Target, a DUF1311 domain-containing protein from Enterobacterales: MGVWLTLLLCAPAHAASFNCGLAEQADERAICADPYLSEQDVRLATTYHRLREHLLMGGRAALQDEQEAWLRQRRQCGADRACLQQQYTVRQQALDALYRQHRQPE

Starting design, a 74-residue minibinder: NLERRRRRVERKLERLFRDYEYFLKFYYRRFQRKMREAGSRREKRRELREYRRKMEKGSKAFVEDYERIMEELQ

This is the structural model for those sequences.
Amino acid sequence: MGVWLTLLLCAPAHAASFNCGLAEQADERAICADPYLSEQDVRLATTYHRLREHLLMGGRAALQDEQEAWLRQRRQCGADRACLQQQYTVRQQALDALYRQHRQPE
Amino acid sequence: NLERRRRRVERKLERLFRDYEYFLKFYYRRFQRKMREAGSRREKRRELREYRRKMEKGSKAFVEDYERIMEELQ
Repeated sequence: MGVWLTLLLCAPAHAASFNCGLAEQADERAICADPYLSEQDVRLATTYHRLREHLLMGGRAALQDEQEAWLRQRRQCGADRACLQQQYTVRQQALDALYRQHRQPE
Repeated sequence: NLERRRRRVERKLERLFRDYEYFLKFYYRRFQRKMREAGSRREKRRELREYRRKMEKGSKAFVEDYERIMEELQ
């Protein structure tokens, strides 16, 4: 379980939700190089996967397509840290709101 | 026990309708944007076909989820 992203001597490059060793795009490399952005990426991916568990077939298809569109939008930031930070802030808020709408009531 | 089953099914149906609402809203909004961005009649026809295909898949998925949930009342 990857709850200790930096507990070992391994570089924090694998703290992101994707394999930083294979990152070739400017946005991915910038995320992997910045511990704060890497942490936000993991948080977003965690929210995305939990949300997916609460959706059904139609909602999962929509969420996947929405996430893919967001990733293309993020790619346009390139290595611009402020742009990437804004993308993660806005996207996290959107996913949190959607999660609240679809979580099971107690 | 039967009452608990009925309540569970009701809650699952409410979630299914919220899920379908999200599906419908997302793809309709995407379709509207794609139509505004399309520069030719051919591009507009392609976007309409893709939207219709997505709606067909989504309605089938909705029916499948509905039937699966309703099986819990057997």

The site comprises a mostly helical stretch of the target from His54 to Glu66, with a loop at Leu55 and Leu56, and a second patch around Leu98 to Gln104. The binder's first helix supplies most of the contacts, while its second lies against the target's Leu56 and Met57. All structures and binding effects described here are computed predictions, and none has been measured.

## Trial 1: positions 15, 19 and 22

What happens when the binder's first helix takes p.Arg15Glu, p.Asp19Glu and p.Tyr22Asp together?

The result is a large predicted loss. In the starting design, Arg15 hydrogen-bonds to the target backbone at His54, Asp19 does so at Leu56 and Gly59, and Tyr22 rests against the target's Gly59, Ala62, Leu63 and Leu98. The variant cannot be placed reliably on the target, and the three effects cannot be separated. The starting design remains the parent sequence, the one on which the next trial builds.

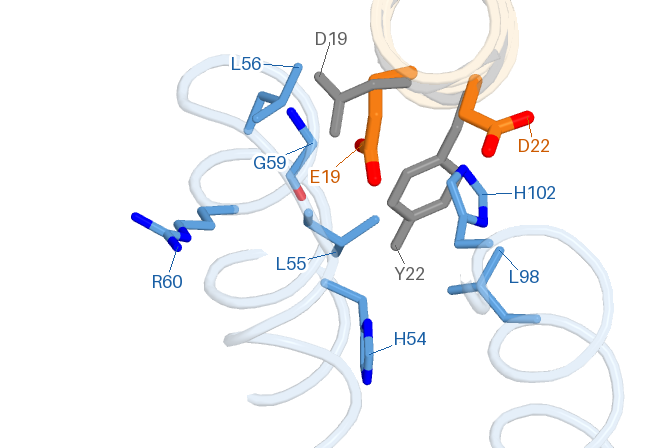
Substitutions p.Asp19Glu and p.Tyr22Asp are overlaid on the earlier pose, with old side chains gray, new ones orange, and target residues including Leu56, Gly59 and Leu98 blue. The close-ups each come from a single predicted structure, whose polar contacts are dashed; the discussion ignores those that don't recur across predictions.

## Trial 2: positions 11, 18 and 23

How does the same helix respond to p.Arg11Phe, p.Arg18Pro and p.Phe23Leu?

This variant ranks far lower. In the parent sequence, Arg11 only grazes the target's Pro105, Arg18 hydrogen-bonds to the backbone of Gln101, and Phe23 covers Gly58. No dependable binding arrangement emerges afterward. Proline tends to disrupt helices, but either companion substitution could also be responsible.

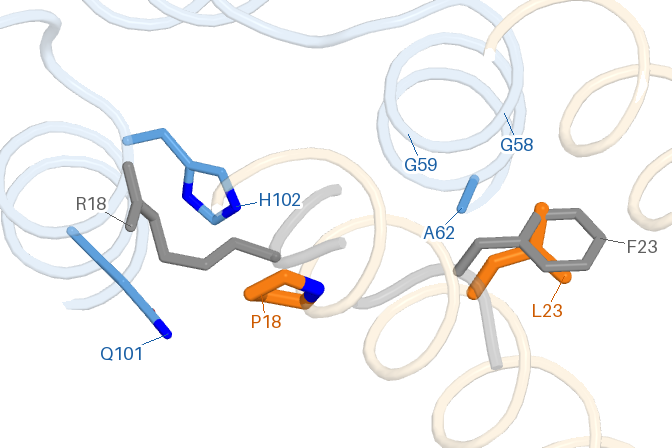
Substitutions p.Phe23Leu and p.Arg18Pro are shown near the target's Gly58, Gln101 and His102.

## Trial 3: position 15

What does p.Arg15Val do by itself?

It is predicted to boost binding. The arginine's hydrogen bond to the target's His54 backbone disappears, and the valine settles against the target's Gln104. A compact nonpolar contact may be worth more here than a bond made by a long, flexible side chain that must be held still. Val15 joins the parent sequence.

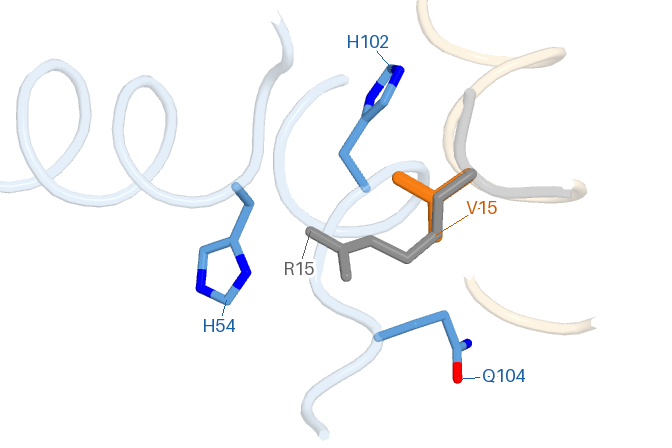
Substitution p.Arg15Val is shown with the target's His54, His102 and Gln104.

## Trial 4: position 57

How does p.Lys57Phe, in the binder's second helix, affect the design?

The variant is a poorer predicted binder. Lys57 has no consistent partner on the target, whereas the phenylalanine reaches the target's Ala61. Meanwhile, the binder's Asp65 stops resting against the target's Met57. The ring may gain its contact at the expense of the fit farther along the helix. Lys57 stays.

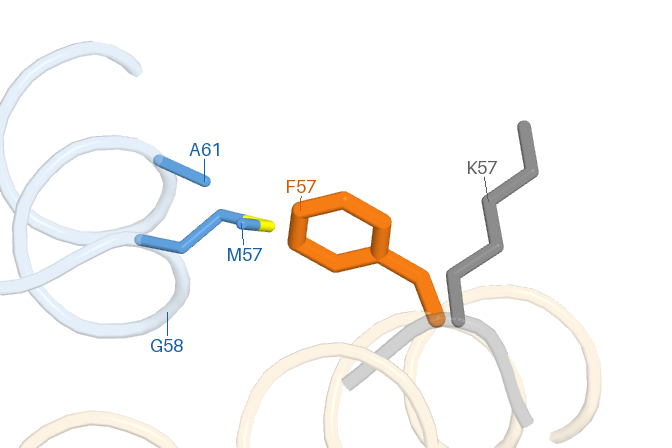
Substitution p.Lys57Phe is shown with the target's Met57, Gly58 and Ala61.

## Trial 5: position 65

What follows from p.Asp65Glu, which lengthens a side chain in the binder's second helix by one carbon?

It is expected to reduce affinity sharply. The aspartate lies against the target's Leu56 and Met57 and hydrogen-bonds to the Met57 backbone, while the glutamate keeps no lasting contact. The binder's Glu64 also loses Met57 and its Val15 loses Gln104, although Arg18 gains the target's His102. In this sequence, the longer acid seems to unsettle the interface beyond its own position, and it is not kept.

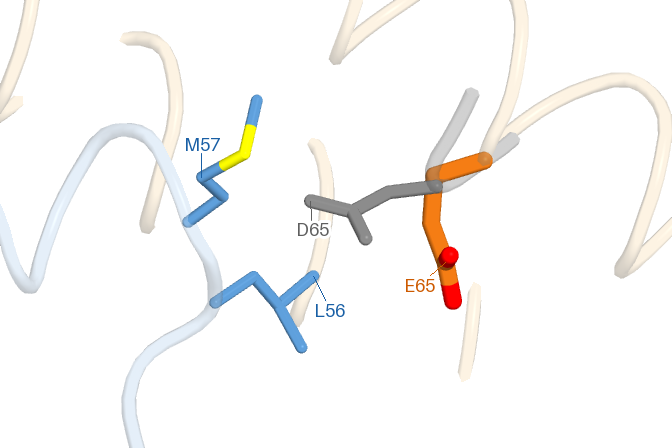
Substitution p.Asp65Glu is shown beside the target's Leu56 and Met57.

## Trial 6: positions 20, 34 and 65

What if p.Asp65Glu is combined with p.Tyr20Gln and p.Lys34Arg in the first helix?

Together they give a predicted gain. The binder's position 20 has no regular target contact before or after. Arg34 comes near the target's Arg72, a normally unfavorable pairing of positive charges, where Lys34 had no partner. Glu65 gives up the aspartate's hold on the target's Met57 and just brushes Leu56, and Glu64 loses Met57 too.

In exchange, the binder's Val15 gains Leu56, and Arg18 gains contact with His102 and a hydrogen bond to the Gln101 backbone. The first helix may be better seated, but the contacts do not explain how its two substitutions offset one that is costly alone. Neither can take individual credit, and all three enter the parent sequence.

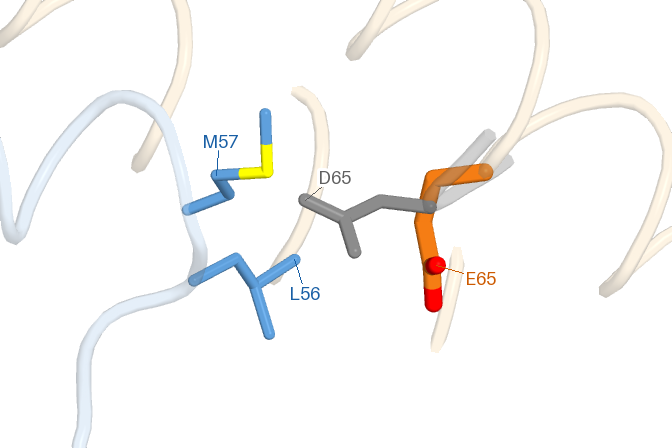
Substitution p.Asp65Glu is shown in this variant with the target's Leu56 and Met57.

## Trial 7: positions 19, 26 and 30

What is the effect of p.Asp19Ile, p.Phe26Asn and p.Arg30Asn along the first helix?

They are predicted to diminish binding greatly. Isoleucine's side chain cannot make Asp19's hydrogen bonds. Asparagine lacks both the ring with which Phe26 covers the target's Ala62, Asp65 and Glu66 and the charge with which Arg30 forms a salt bridge to the target's Asp65. The modelled complex becomes uncertain, and any of the three could account for that.

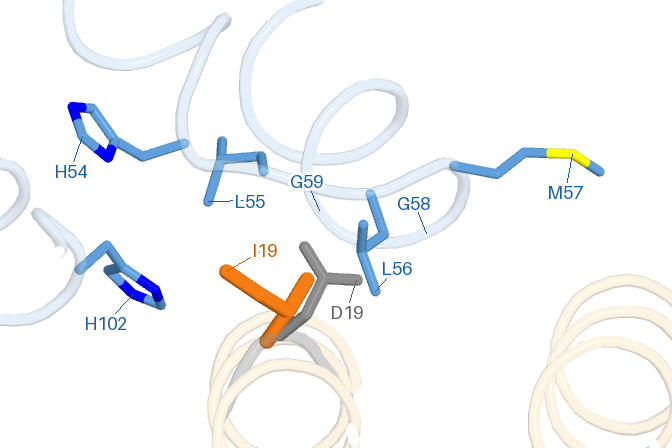
Substitution p.Asp19Ile is overlaid on the earlier pose near the target's Leu55, Leu56 and Gly59.

## Trial 8: position 26

How does the larger aromatic side chain introduced by p.Phe26Trp compare?

It ranks lower. Tryptophan touches the same target residues as phenylalanine: Ala62, Asp65 and Glu66. The contacts therefore leave the drop unexplained, though the extra bulk may fit less comfortably while reaching no new partner. Phe26 is retained.

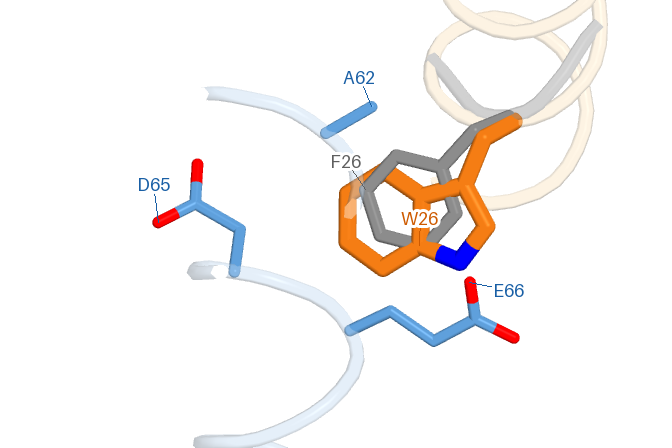
Substitution p.Phe26Trp is shown against the target's Ala62, Asp65 and Glu66.

## Trial 9: positions 15, 18 and 26

Where do p.Val15Leu, p.Arg18Thr and p.Phe26Ser leave the design?

It becomes a much poorer predicted binder, with no trustworthy placement. Leucine enlarges the side chain that meets the target's Leu56 and Gln104, threonine shortens the one that reaches Gln101 and His102, and serine removes the ring over Ala62. Lost surface contact is a plausible cause, but leucine itself cannot be judged from this combination.

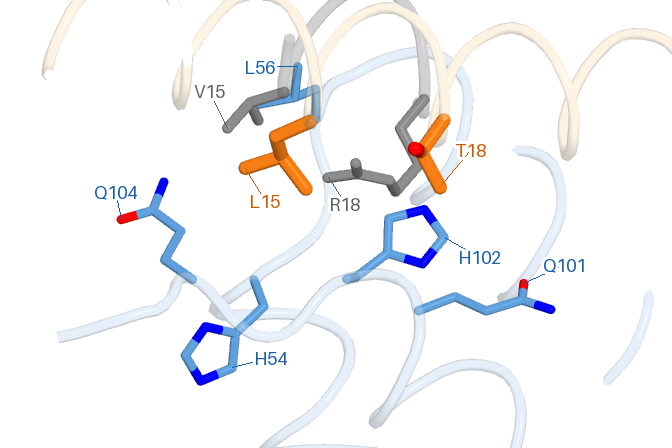
Substitutions p.Val15Leu and p.Arg18Thr are shown with the target's Leu56, Gln101, His102 and Gln104.

## Trial 10: position 19

What does p.Asp19Glu do when made alone?

It brings a large predicted loss. The binder's Asp19 nestles against the target's Leu56 and hydrogen-bonds to the backbone there and at Gly59. With glutamate, the binder has no well-defined position. Because the charge is unchanged, geometry is the likely issue: backbone groups have little freedom to move toward a carboxylate held farther out.

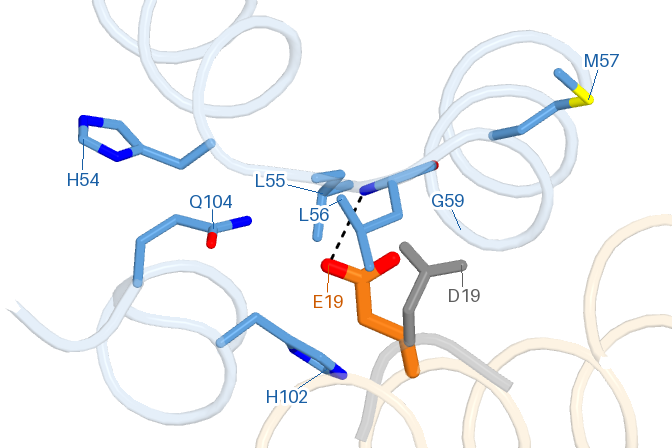
Substitution p.Asp19Glu is shown near the target's Leu55, Leu56 and Gly59.

## Trial 11: positions 18, 19 and 27

How do p.Arg18Tyr, p.Asp19Tyr and p.Tyr27Asn fare as a set?

They are expected to reduce affinity severely. Bulky rings replace two of the binder's charged hydrogen-bonding residues. Also gone is Tyr27, which leans on the target's Ala62 and Asp65 and hydrogen-bonds to Asp65 and to the backbone of Ala61 and Ala62. No convincing complex is obtained. Trial 10 suggests that losing Asp19 could suffice, leaving the other two effects unknown.

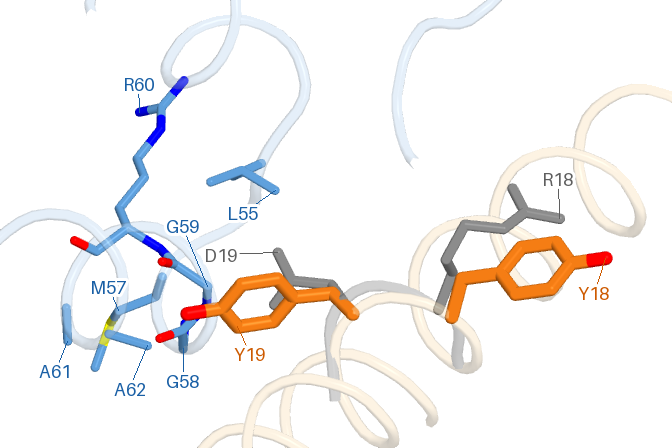
Substitutions p.Asp19Tyr and p.Arg18Tyr are overlaid on the earlier pose near the target's Leu55, Gly58 and Gly59.

## Trial 12: position 22

What is the effect of p.Tyr22Asp on its own?

The design ranks far lower. The binder's Tyr22 sits against the target's Gly59, Ala62, Leu63 and Leu98, and hydrogen-bonds to Glu66. Aspartate would leave that largely nonpolar surface uncovered and bring negative charge toward Glu66, which may be why the variant finds no reliable placement.

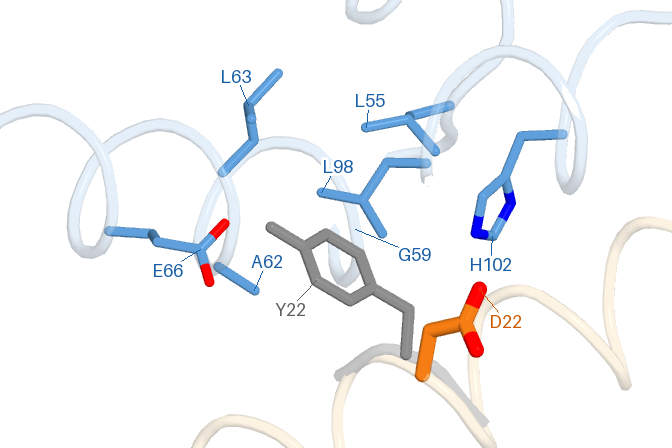
Substitution p.Tyr22Asp is overlaid on the earlier pose among the target's Ala62, Leu63, Glu66 and Leu98.

## Trial 13: positions 18, 30 and 65

What happens when p.Arg18Glu and p.Arg30Met accompany p.Glu65Asp, a return to the starting residue?

The combination is predicted to diminish binding greatly. The binder's restored Asp65 regains its contacts with the target's Leu56 and Met57, including the backbone hydrogen bond. However, Met30 loses the salt bridge to the target's Asp65, and Val15 loses Leu56. Glu18 trades arginine's contacts with Gln101 and His102 for a backbone hydrogen bond with His102. The first helix's losses appear to outweigh the second's recovery, though no substitution is isolated.

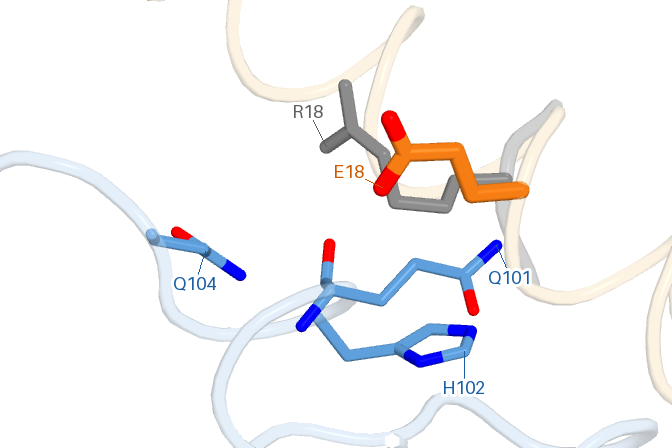
Substitution p.Arg18Glu is shown with the target's Gln101, His102 and Gln104.

## Trial 14: position 22

What does p.Tyr22Arg, with its long, positive side chain, do?

It too gives a large predicted loss. Arginine could in principle pair with the target's Glu66, yet no credible arrangement is found. Since both charges fare badly here, the missing ring against the target's Leu63 and Leu98 is a likelier cause than the sign of the charge.

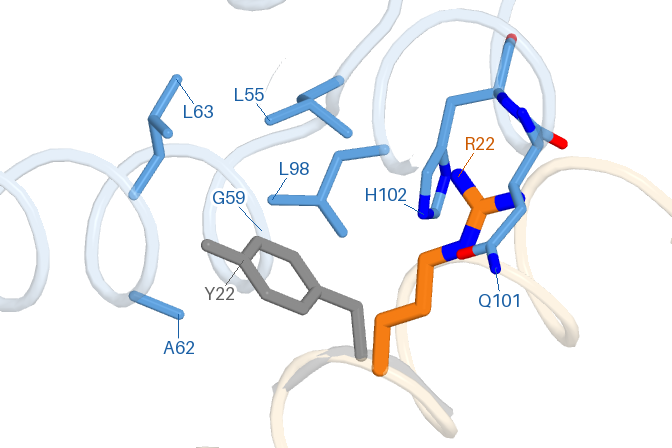
Substitution p.Tyr22Arg is overlaid on the earlier pose near the target's Gly59, Leu63 and Leu98.

## Trial 15: position 22

How does the nonpolar replacement p.Tyr22Leu perform?

The variant is a far poorer predicted binder, and its position on the target is unresolved. Leucine suits nonpolar neighbors, but it lacks tyrosine's flat face, its reach and the hydroxyl that bonds to the target's Glu66. Hydrophobicity alone appears insufficient.

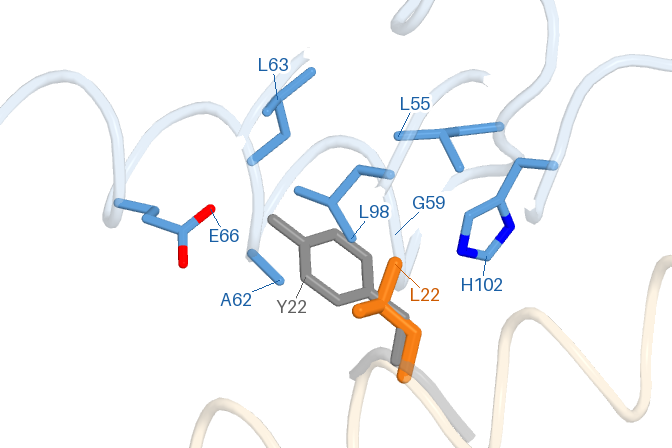
Substitution p.Tyr22Leu is overlaid on the earlier pose near the target's Leu63, Glu66 and Leu98.

## Trial 16: position 22

What comes of trimming the side chain to a methyl group with p.Tyr22Ala?

This is expected to reduce affinity steeply, and again the complex is poorly defined. Alanine favors helices and adds neither charge nor bulk, so the result points to the loss of tyrosine's own contacts, from the target's Gly59 across to Leu98.

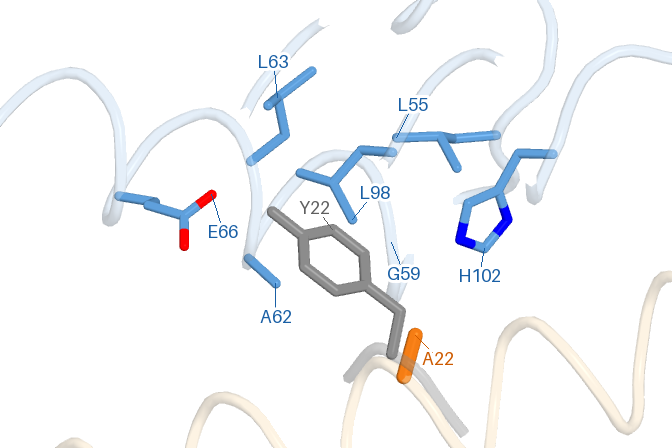
Substitution p.Tyr22Ala is overlaid on the earlier pose near the target's Gly59, Leu63 and Leu98.

## Trial 17: positions 15, 19 and 22

How does the design respond to three smaller side chains, through p.Val15Ala, p.Asp19Gly and p.Tyr22Asn?

It ranks far lower and cannot be positioned with confidence. Alanine offers less surface to the target's Leu56 and Gln104, glycine has no side chain for Asp19's hydrogen bonds, and asparagine lacks Tyr22's ring. This agrees with the single substitutions at 19 and 22 but says little about alanine at 15.

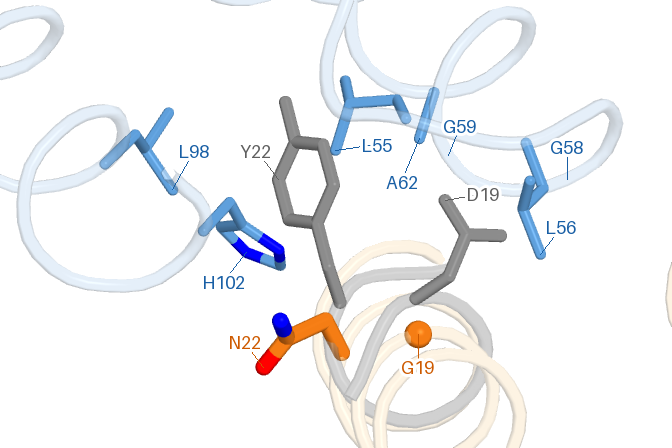
Substitutions p.Tyr22Asn and p.Asp19Gly are overlaid on the earlier pose near the target's Leu56, Gly59 and Leu98.

## Trial 18: position 23

What does p.Phe23Leu do without other changes?

The outcome is a large predicted loss, with no dependable binding arrangement. The binder's Phe23 lies over the target's Gly58. Glycine leaves the backbone exposed, and a flat ring probably covers it more closely than branched leucine can. This substitution may have been enough to cause the drop in trial 2.

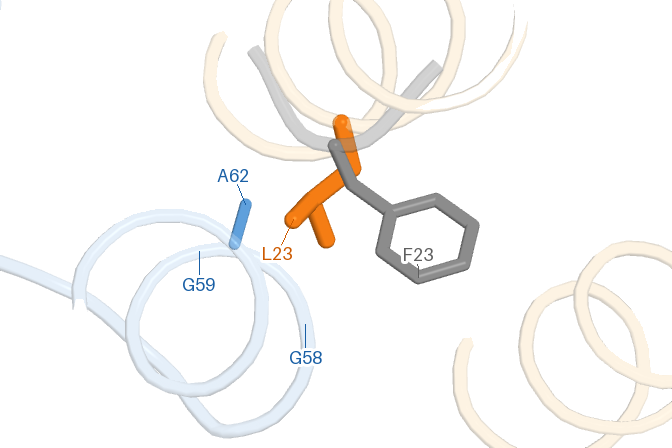
Substitution p.Phe23Leu is overlaid on the earlier pose with the target's Gly58, Gly59 and Ala62.

## The resulting design

The best design comes from trial 6 and carries p.Arg15Val, p.Tyr20Gln, p.Lys34Arg and p.Asp65Glu. It ranks far higher than the starting design, and its interface is predicted with confidence.

Its sequence is: NLERRRRRVERKLEVLFRDQEYFLKFYYRRFQRRMREAGSRREKRRELREYRRKMEKGSKAFVEEYERIMEELQ

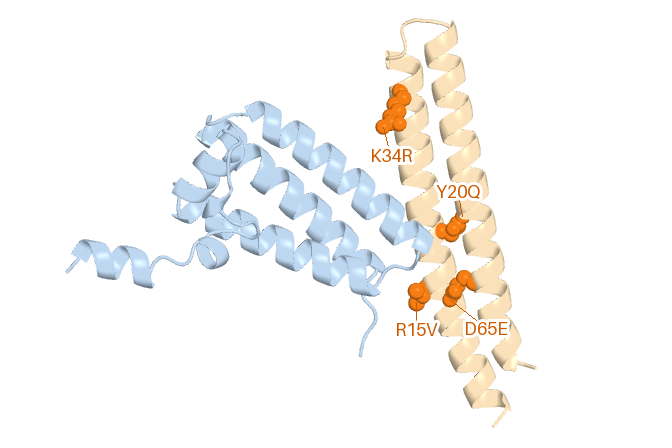
The whole final complex is shown with the target pale blue, the binder pale orange, and the side chains that differ from the start as orange spheres.

The predictions favor an interface carried by the binder's first helix, most clearly at positions 19, 22 and 23. They favor a short aspartate at 19 to meet the target backbone at Leu56 and Gly59, tyrosine at 22 to cover Leu63 and Leu98 while bonding to Glu66, and phenylalanine at 23 over Gly58. Compact valine is preferred to arginine at 15, and phenylalanine to tryptophan at 26.

The binder's Arg18, beside the target's Gln101 and His102, and its Tyr27 and Arg30, which engage the target's Asp65, also look worth keeping, though they are only ever changed in combinations. Glutamate at binder position 65 is favored only in the company of Gln20 and Arg34.

The changes to avoid, according to the predictions, are lengthening the acid at 19, replacing the ring at 22 or 23 with a nonaromatic side chain, and adding aromatic bulk at 26 or 57. At this site, keeping a residue's charge or nonpolar character appears to count for little unless its length and shape also fit.